# Mutating a nanobody against prefoldin subunit alpha

A glutamate stands out beside a patch of methionines and glutamines on the helices of our target, prefoldin subunit alpha from a Candidatus Woesearchaeota archaeon. The starting binder, a 122-residue nanobody, hydrogen-bonds to it through both the backbone and a side chain of CDR2.

Target: MVEDKQMDQQKMMAQQMMAQQVQQMEQQIASVGQQIFELNTLKDNLKELKEVKNTKMKTPLGAGIFIESELKDVSTVLMGVGSGVIVKKSTDSAIEVIEKQIKELDSLSKQMQNELTEFSKHLGGI

Starting nanobody: QVQLQESGGGSVQAGGSLTLSCAASGYTGGIKAMGWFRQAPGKENEGVAAIAKLSGIKTYADSVKGRFTISRDNAKDTVYLRMNSLKPEDTAIYYCASVTKDEEKDIFILYWGQGTQVTVSS

Structure prediction before any mutation:
Amino acid sequence: MVEDKQMDQQKMMAQQMMAQQVQQMEQQIASVGQQIFELNTLKDNLKELKEVKNTKMKTPLGAGIFIESELKDVSTVLMGVGSGVIVKKSTDSAIEVIEKQIKELDSLSKQMQNELTEFSKHLGGI
Amino acid sequence: QVQLQESGGGSVQAGGSLTLSCAASGYTGGIKAMGWFRQAPGKENEGVAAIAKLSGIKTYADSVKGRFTISRDNAKDTVYLRMNSLKPEDTAIYYCASVTKDEEKDIFILYWGQGTQVTVSS
Repeated sequence: MVEDKQMDQQKMMAQQMMAQQVQQMEQQIASVGQQIFELNTLKDNLKELKEVKNTKMKTPLGAGIFIESELKDVSTVLMGVGSGVIVKKSTDSAIEVIEKQIKELDSLSKQMQNELTEFSKHLGGI
Repeated sequence: QVQLQESGGGSVQAGGSLTLSCAASGYTGGIKAMGWFRQAPGKENEGVAAIAKLSGIKTYADSVKGRFTISRDNAKDTVYLRMNSLKPEDTAIYYCASVTKDEEKDIFILYWGQGTQVTVSS
């Protein structure tokens, strides 16, 4: 009776710990997924920028007011690299940096998904 | 079998800091997560913090968020609990715990250490 109650309490505490981990993993997987989506969108926009033939554009000033402007040099970009530092990179080099970041995030997401699957398989949540 | 050894407990004044450590030994290859539980006199066990082995994802009880930090040493199968801004309410026996998969039986087993006393005086 006492040993059975201790065993049930230990099982419940293990399930609680694993359930909290699963919940946090789900939140982190969703966050990383959104980051990957945003980086893929940025990558695609940079690729389109390289192929722009019409350099005329309308630059918003706010409140529905625009100024006409012209793209001068689409072969390079100014890229923020953290701590307020901005570097000039070729558009191709910036795409490579973004692709490396996507690979790193995808690897992390797969690692979290594998752990999530393992923890969820052994939760007593039928 | 997994064996867990806690250390770093003791007495400290309110507002002080302590760091607990827990070393896992024995068959540690099945460990999937490690963490800390505590039991104050006359109260039920409370989960304090946990960290997943592979992803390093951390969880905390609401009562300790912002004050406690769990961390690990990947090379030594050791986890730490740094406890800052300690309160008398944190007085408890702190137990290291691991969630370990028994591959032969396809179940998870919770192992606990002997516990280490933390006393916070006002």

Every structure here is predicted, and every verdict on binding is computed from those models rather than measured. Numbering runs sequentially along each chain, with no antibody scheme.

That glutamate is the target's E115. Elsewhere, the nanobody's framework covers target M13 and M17, and CDR3 reaches target M18, E118 and H122. Each design is built on the best so far, which we call the template.

## S55L

Binder S55, in CDR2, rests against target M112 and hydrogen-bonds to E115 through its backbone and hydroxyl. With leucine here, predicted binding is about unchanged, so the template stays.

Leucine contacts target Q111, M112 and E115, but the hydrogen bonds to E115 disappear, including that from binder L54. Added nonpolar contact may offset the loss.

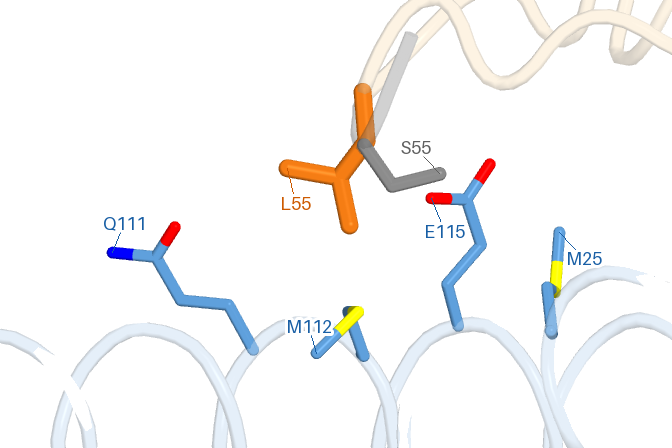
S55L beside target Q111, M112 and E115, with the old side chain gray, the new one orange and target residues blue. In every panel, a dashed line is a polar contact in that particular model; the text goes by what most predictions agree on, which may be fewer bonds.

## S55Q

Glutamine offers a longer polar group in place of the serine facing target M112 and E115. The mutation is predicted to make a far looser binder than the template.

The model finds no reliable pose, so there are no new contacts to read. Being able to hydrogen-bond is apparently not enough here.

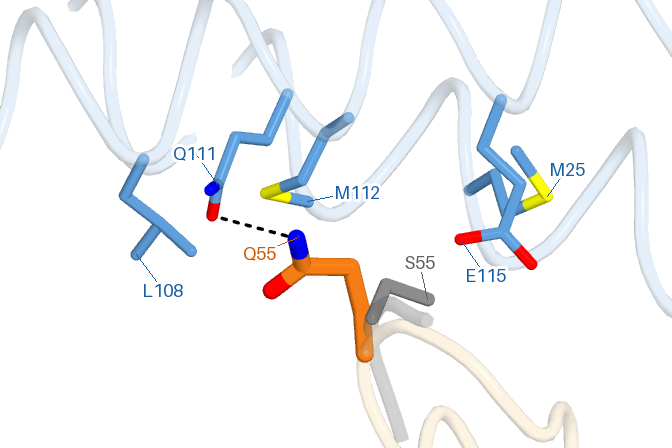
S55Q with target Q111, M112 and E115.

## I57W/F108Y

Binder I57, in CDR2, lies among target Q24, M25, Q28 and M112, while F108, in CDR3, meets target M18 and H122. With tryptophan and tyrosine there, the design is expected to be a much poorer binder.

Its placement is uncertain. Tryptophan may be too bulky for the space at 57, but we cannot separate its effect from the tyrosine's.

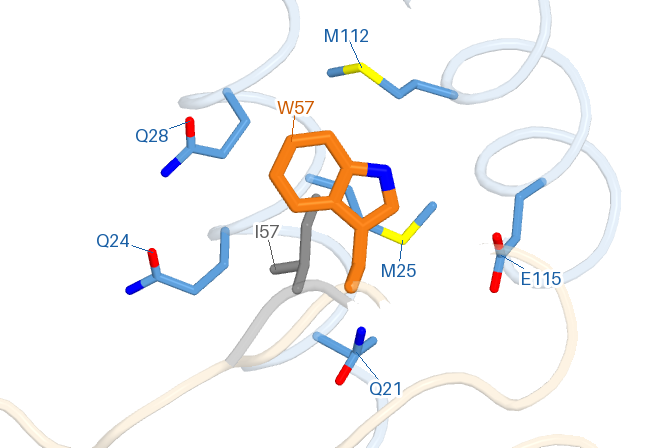
I57W among target Q24, M25, Q28 and M112.

## K32P

Binder K32, in CDR1, leans on target E118 and F119 and forms a salt bridge with E118. Applied to the template, K32P disfavors predicted binding.

No dependable pose emerges. Proline removes the charge and restricts the backbone, and either could be responsible.

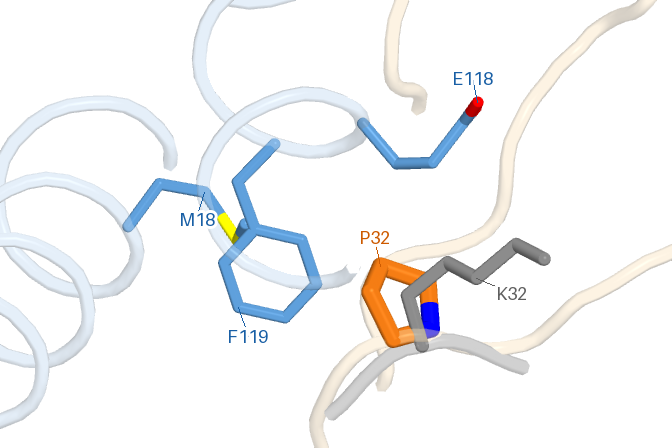
K32P near target M18, E118 and F119.

## A52N

Binder A52, in CDR2, only grazes target Q21, M25 and E115. After mutation to asparagine, computed binding is reduced.

The complex is too uncertain to inspect, though a larger, polar side chain might crowd the spot where CDR2 meets the helices.

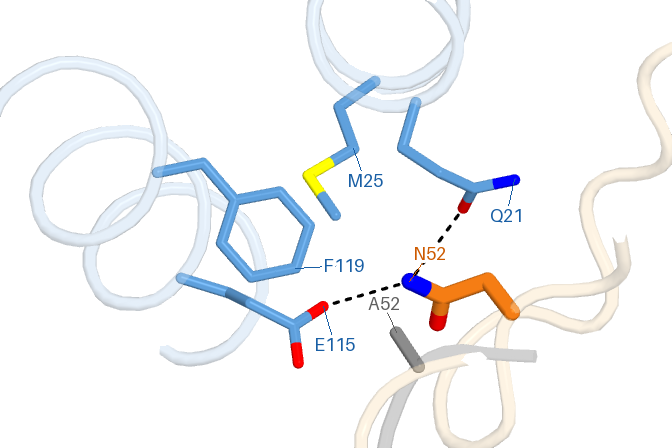
A52N with target Q21, M25, E115 and F119.

## K32N/I51W

This design replaces the lysine paired with target E118 and enlarges binder I51, a CDR2 residue that just brushes target Q21. Together the mutations make a far looser binder in the prediction.

There is no trustworthy pose. The missing charge, a distortion of CDR2 by tryptophan, or both could account for the drop.

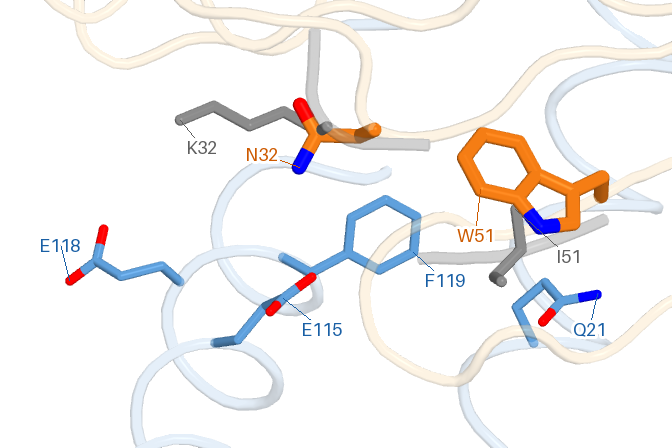
K32N/I51W with target Q21, E115, E118 and F119.

## S55Y

Tyrosine keeps the hydroxyl that binder S55 offers to target E115, but puts it at the end of a ring. The result is predicted to be a much poorer binder than the template.

The nanobody cannot be placed with confidence. Perhaps the rigid ring is hard to accommodate while the loop stays close to E115.

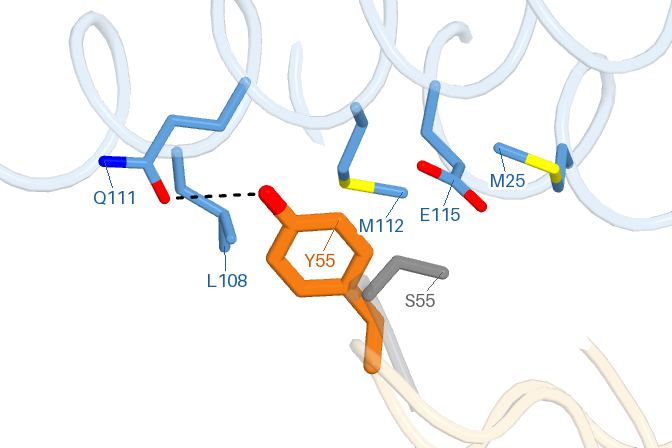
S55Y beside target L108, Q111, M112 and E115.

## F108L

Binder F108 lays its ring against target M18 and H122, and leucine is a smaller hydrophobic substitute. The mutation favors predicted binding, and this design becomes the template.

Leucine keeps both partners. Binder A33 gains contact with target F119 and binder K101 with E118, while binder K32 loses its salt bridge. The smaller side chain may let the loops settle differently, although these mixed changes give no single explanation.

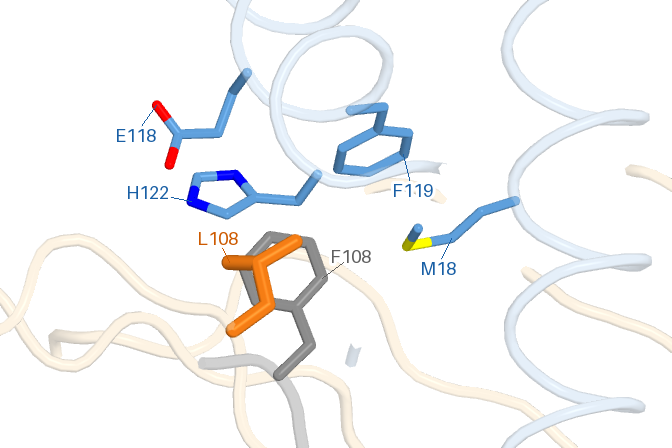
F108L with target M18, E118, F119 and H122.

## A50S/V99I

In the template, binder A50 in CDR2 makes a backbone hydrogen bond to target Q21, and V99 in CDR3 scarcely reaches target M18. Predicted binding after A50S/V99I is improved, and both mutations are carried forward.

S50 hydrogen-bonds to target Q21, and both new side chains sit against target M17. Binder L54 and S55 also gain contact with target Q111, while binder T59 gives up its hydrogen bond to Q21. Small additions probably fill space around M17, but neither mutation can take the credit alone.

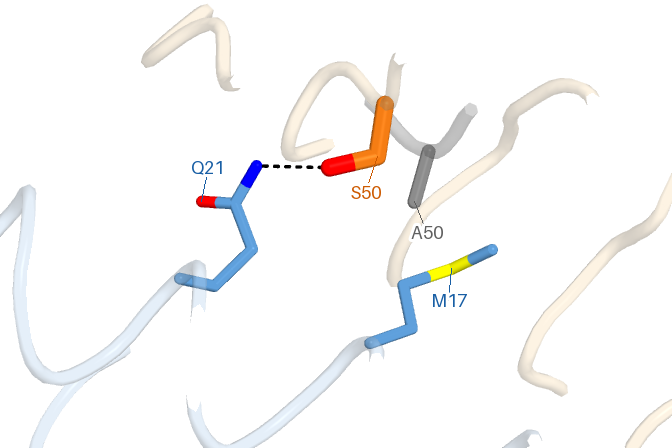
A50S beside target M17 and Q21.

## G35N/T59E

Binder G35, in CDR1, has only glancing contact with target M17, and T59, in CDR2, lies along target Q20, Q21 and Q24. Asparagine and glutamate at these positions are predicted to loosen binding greatly.

The model settles on no convincing arrangement. There may be no room for a side chain at 35, or a charge at 59 may be costly to bury.

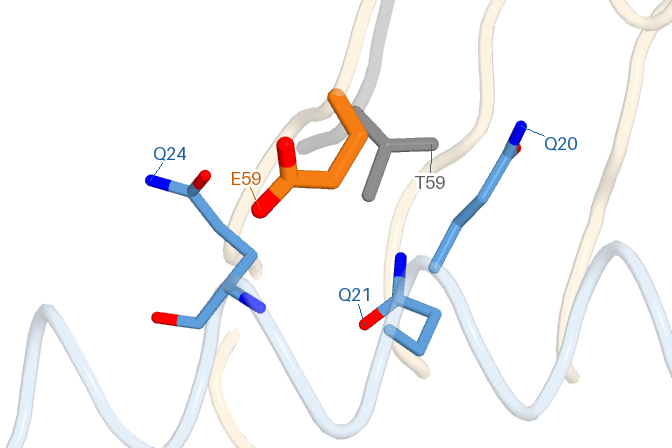
T59E laid onto the earlier design's pose, with target Q20, Q21 and Q24.

## S55D

Binder S55 now touches target Q111 as well as M112, and still hydrogen-bonds to E115. With aspartate in its place, the design is expected to be a far poorer binder.

D55 merely skims target M112, and binder L54 loses its backbone bond to E115. Repulsion between carboxylates is the likely cause, and a new salt bridge from binder K32 to E115 does not make up for it.

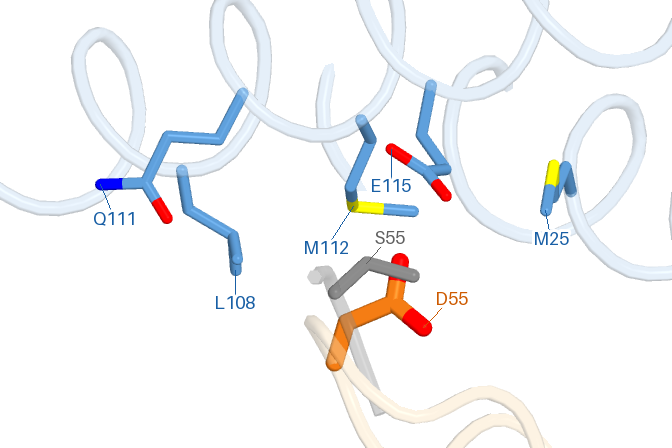
S55D with target Q111, M112 and E115.

## L54R/S55Y

Binder L54 and S55 both contact target Q111 and hydrogen-bond to E115. Changing them to arginine and tyrosine disfavors computed binding.

R54 lies against E115, and Y55 spreads over target L108, Q111, M112 and E115, hydrogen-bonding to Q111. However, the hydrogen bonds to E115 are gone, and binder I57 leaves target M112. The broader contact seems a poor trade for the original fit.

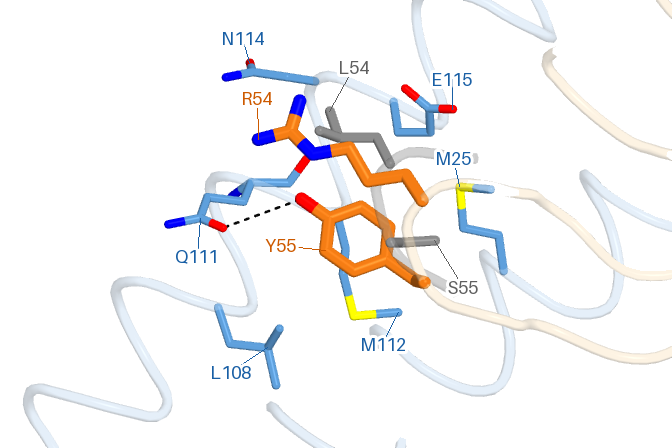
L54R/S55Y with target L108, Q111, M112 and E115.

## I57V

Binder I57 nestles among target Q24, M25, Q28 and M112, with its backbone bonded to Q21. Trimming it to valine improves predicted binding, and this design becomes the template.

Valine keeps all the same interactions, so the contacts do not explain the gain. A shorter branched side chain may simply fit with less strain.

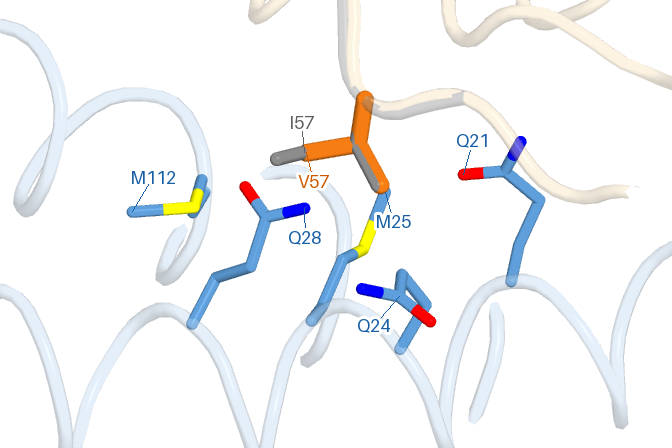
I57V among target Q21, Q24, M25, Q28 and M112.

## S55R

Arginine puts a positive charge where binder S55 hydrogen-bonds to target E115. The mutation is modelled as making the binder far looser than the template.

R55 reaches target L108, Q111 and M112 and keeps the backbone bond to E115, but no salt bridge replaces the hydroxyl's bond. Binder V57 loses target M112, and binder L108 loses target F119. The long side chain probably disturbs the surrounding fit.

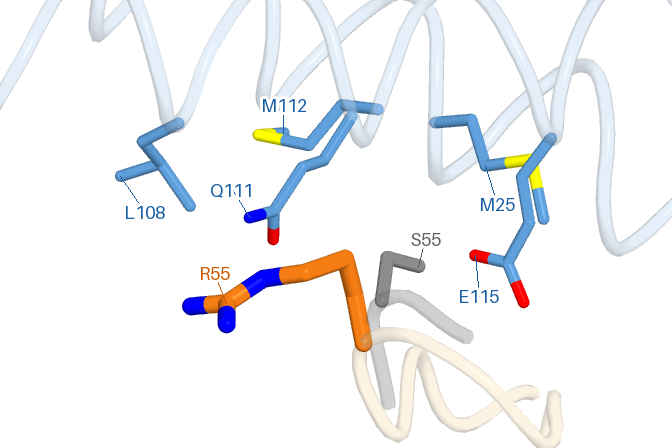
S55R beside target L108, Q111, M112 and E115.

## D106E

Binder D106, in CDR3, forms a salt bridge with target K121 and a backbone hydrogen bond to H122. With glutamate, predicted binding is on par with the template, which is retained.

E106 keeps the backbone bond but loses the salt bridge, suggesting that this charge pair contributes little.

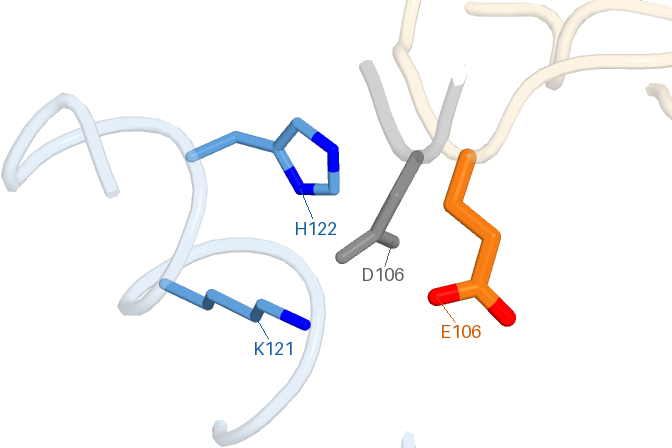
D106E with target K121 and H122.

## K101Y

Binder K101, in CDR3, runs alongside target E118 and forms a salt bridge with it. Tyrosine here is neutral for predicted binding and is not carried forward.

Y101 contacts target H122 instead, and binder D106 loses its bridge to K121. The ring may compensate, or these charge pairs may be worth little, as is common near solvent.

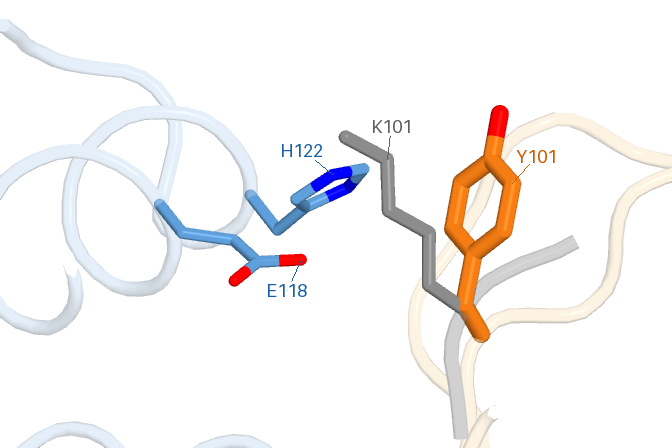
K101Y with target E118 and H122.

## D106L

Leucine removes the charge from binder D106, the partner of target K121 and H122. Computed binding is essentially unchanged, and the template stays.

L106 makes no lasting contact with the target. Taken with D106E, this suggests that the position carries little of the interface.

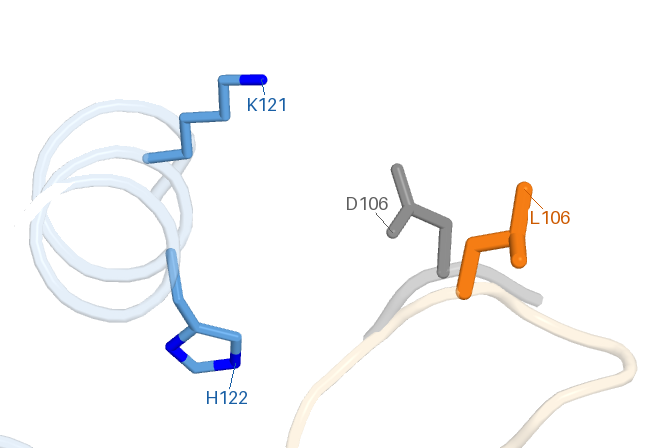
D106L near target K121 and H122.

## I107M/L110F

In CDR3, binder I107 is only just within reach of target H122, while L110 covers target Q10, M13 and A14. The paired mutations are predicted to make the binder neither tighter nor looser, and they are not kept.

M107 remains peripheral and F110 covers the same residues, while binder L108 loses target F119. The larger ring appears to find nothing new to grip.

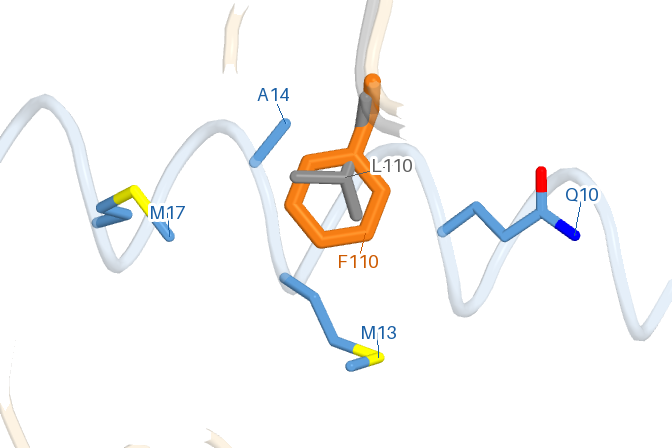
L110F with target Q10, M13, A14 and M17.

## A50S/I57V/V99I/F108L

The best design overall is the template reached with I57V, which carries A50S/I57V/V99I/F108L. It is predicted to bind far better than the starting nanobody, although confidence in its modelled interface is only moderate.

Final nanobody: QVQLQESGGGSVQAGGSLTLSCAASGYTGGIKAMGWFRQAPGKENEGVASIAKLSGVKTYADSVKGRFTISRDNAKDTVYLRMNSLKPEDTAIYYCASITKDEEKDILILYWGQGTQVTVSS

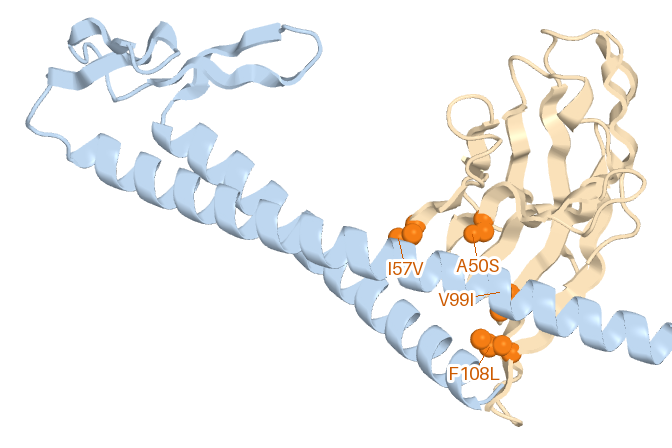
The whole final complex, with the target pale blue, the binder pale orange and the A50S/I57V/V99I/F108L side chains as orange spheres.

## What this target wants from a binder

The predictions favor a compact CDR2 that hydrogen-bonds to target E115 through the backbone of binder L54 and S55 and the serine hydroxyl. Leucine is tolerated at 55 in the starting design, but glutamine, tyrosine, aspartate and arginine each cost a great deal as single mutations.

Against the target's methionines, the models prefer modest aliphatic side chains: valine at binder 57 for M25 and M112, and leucine at binder 108 for M18 and the nearby F119 and H122. Binder S50 and I99, tested only together, suit the area around target M17 and Q21. Binder F37, L110 and W112 cover the patch around target M13, and binder T59 lies along the glutamines.

The salt bridges from binder 101 and 106 look replaceable, whereas K32 is safer kept, since both designs that change it fare worse. The predictions also argue against asparagine at binder 52 and, with less certainty because they come in pairs, against tryptophan at 51 or 57, tyrosine at 108, asparagine at 35 and glutamate at 59. They favor small adjustments of size that leave the hydrogen bonds to E115 intact.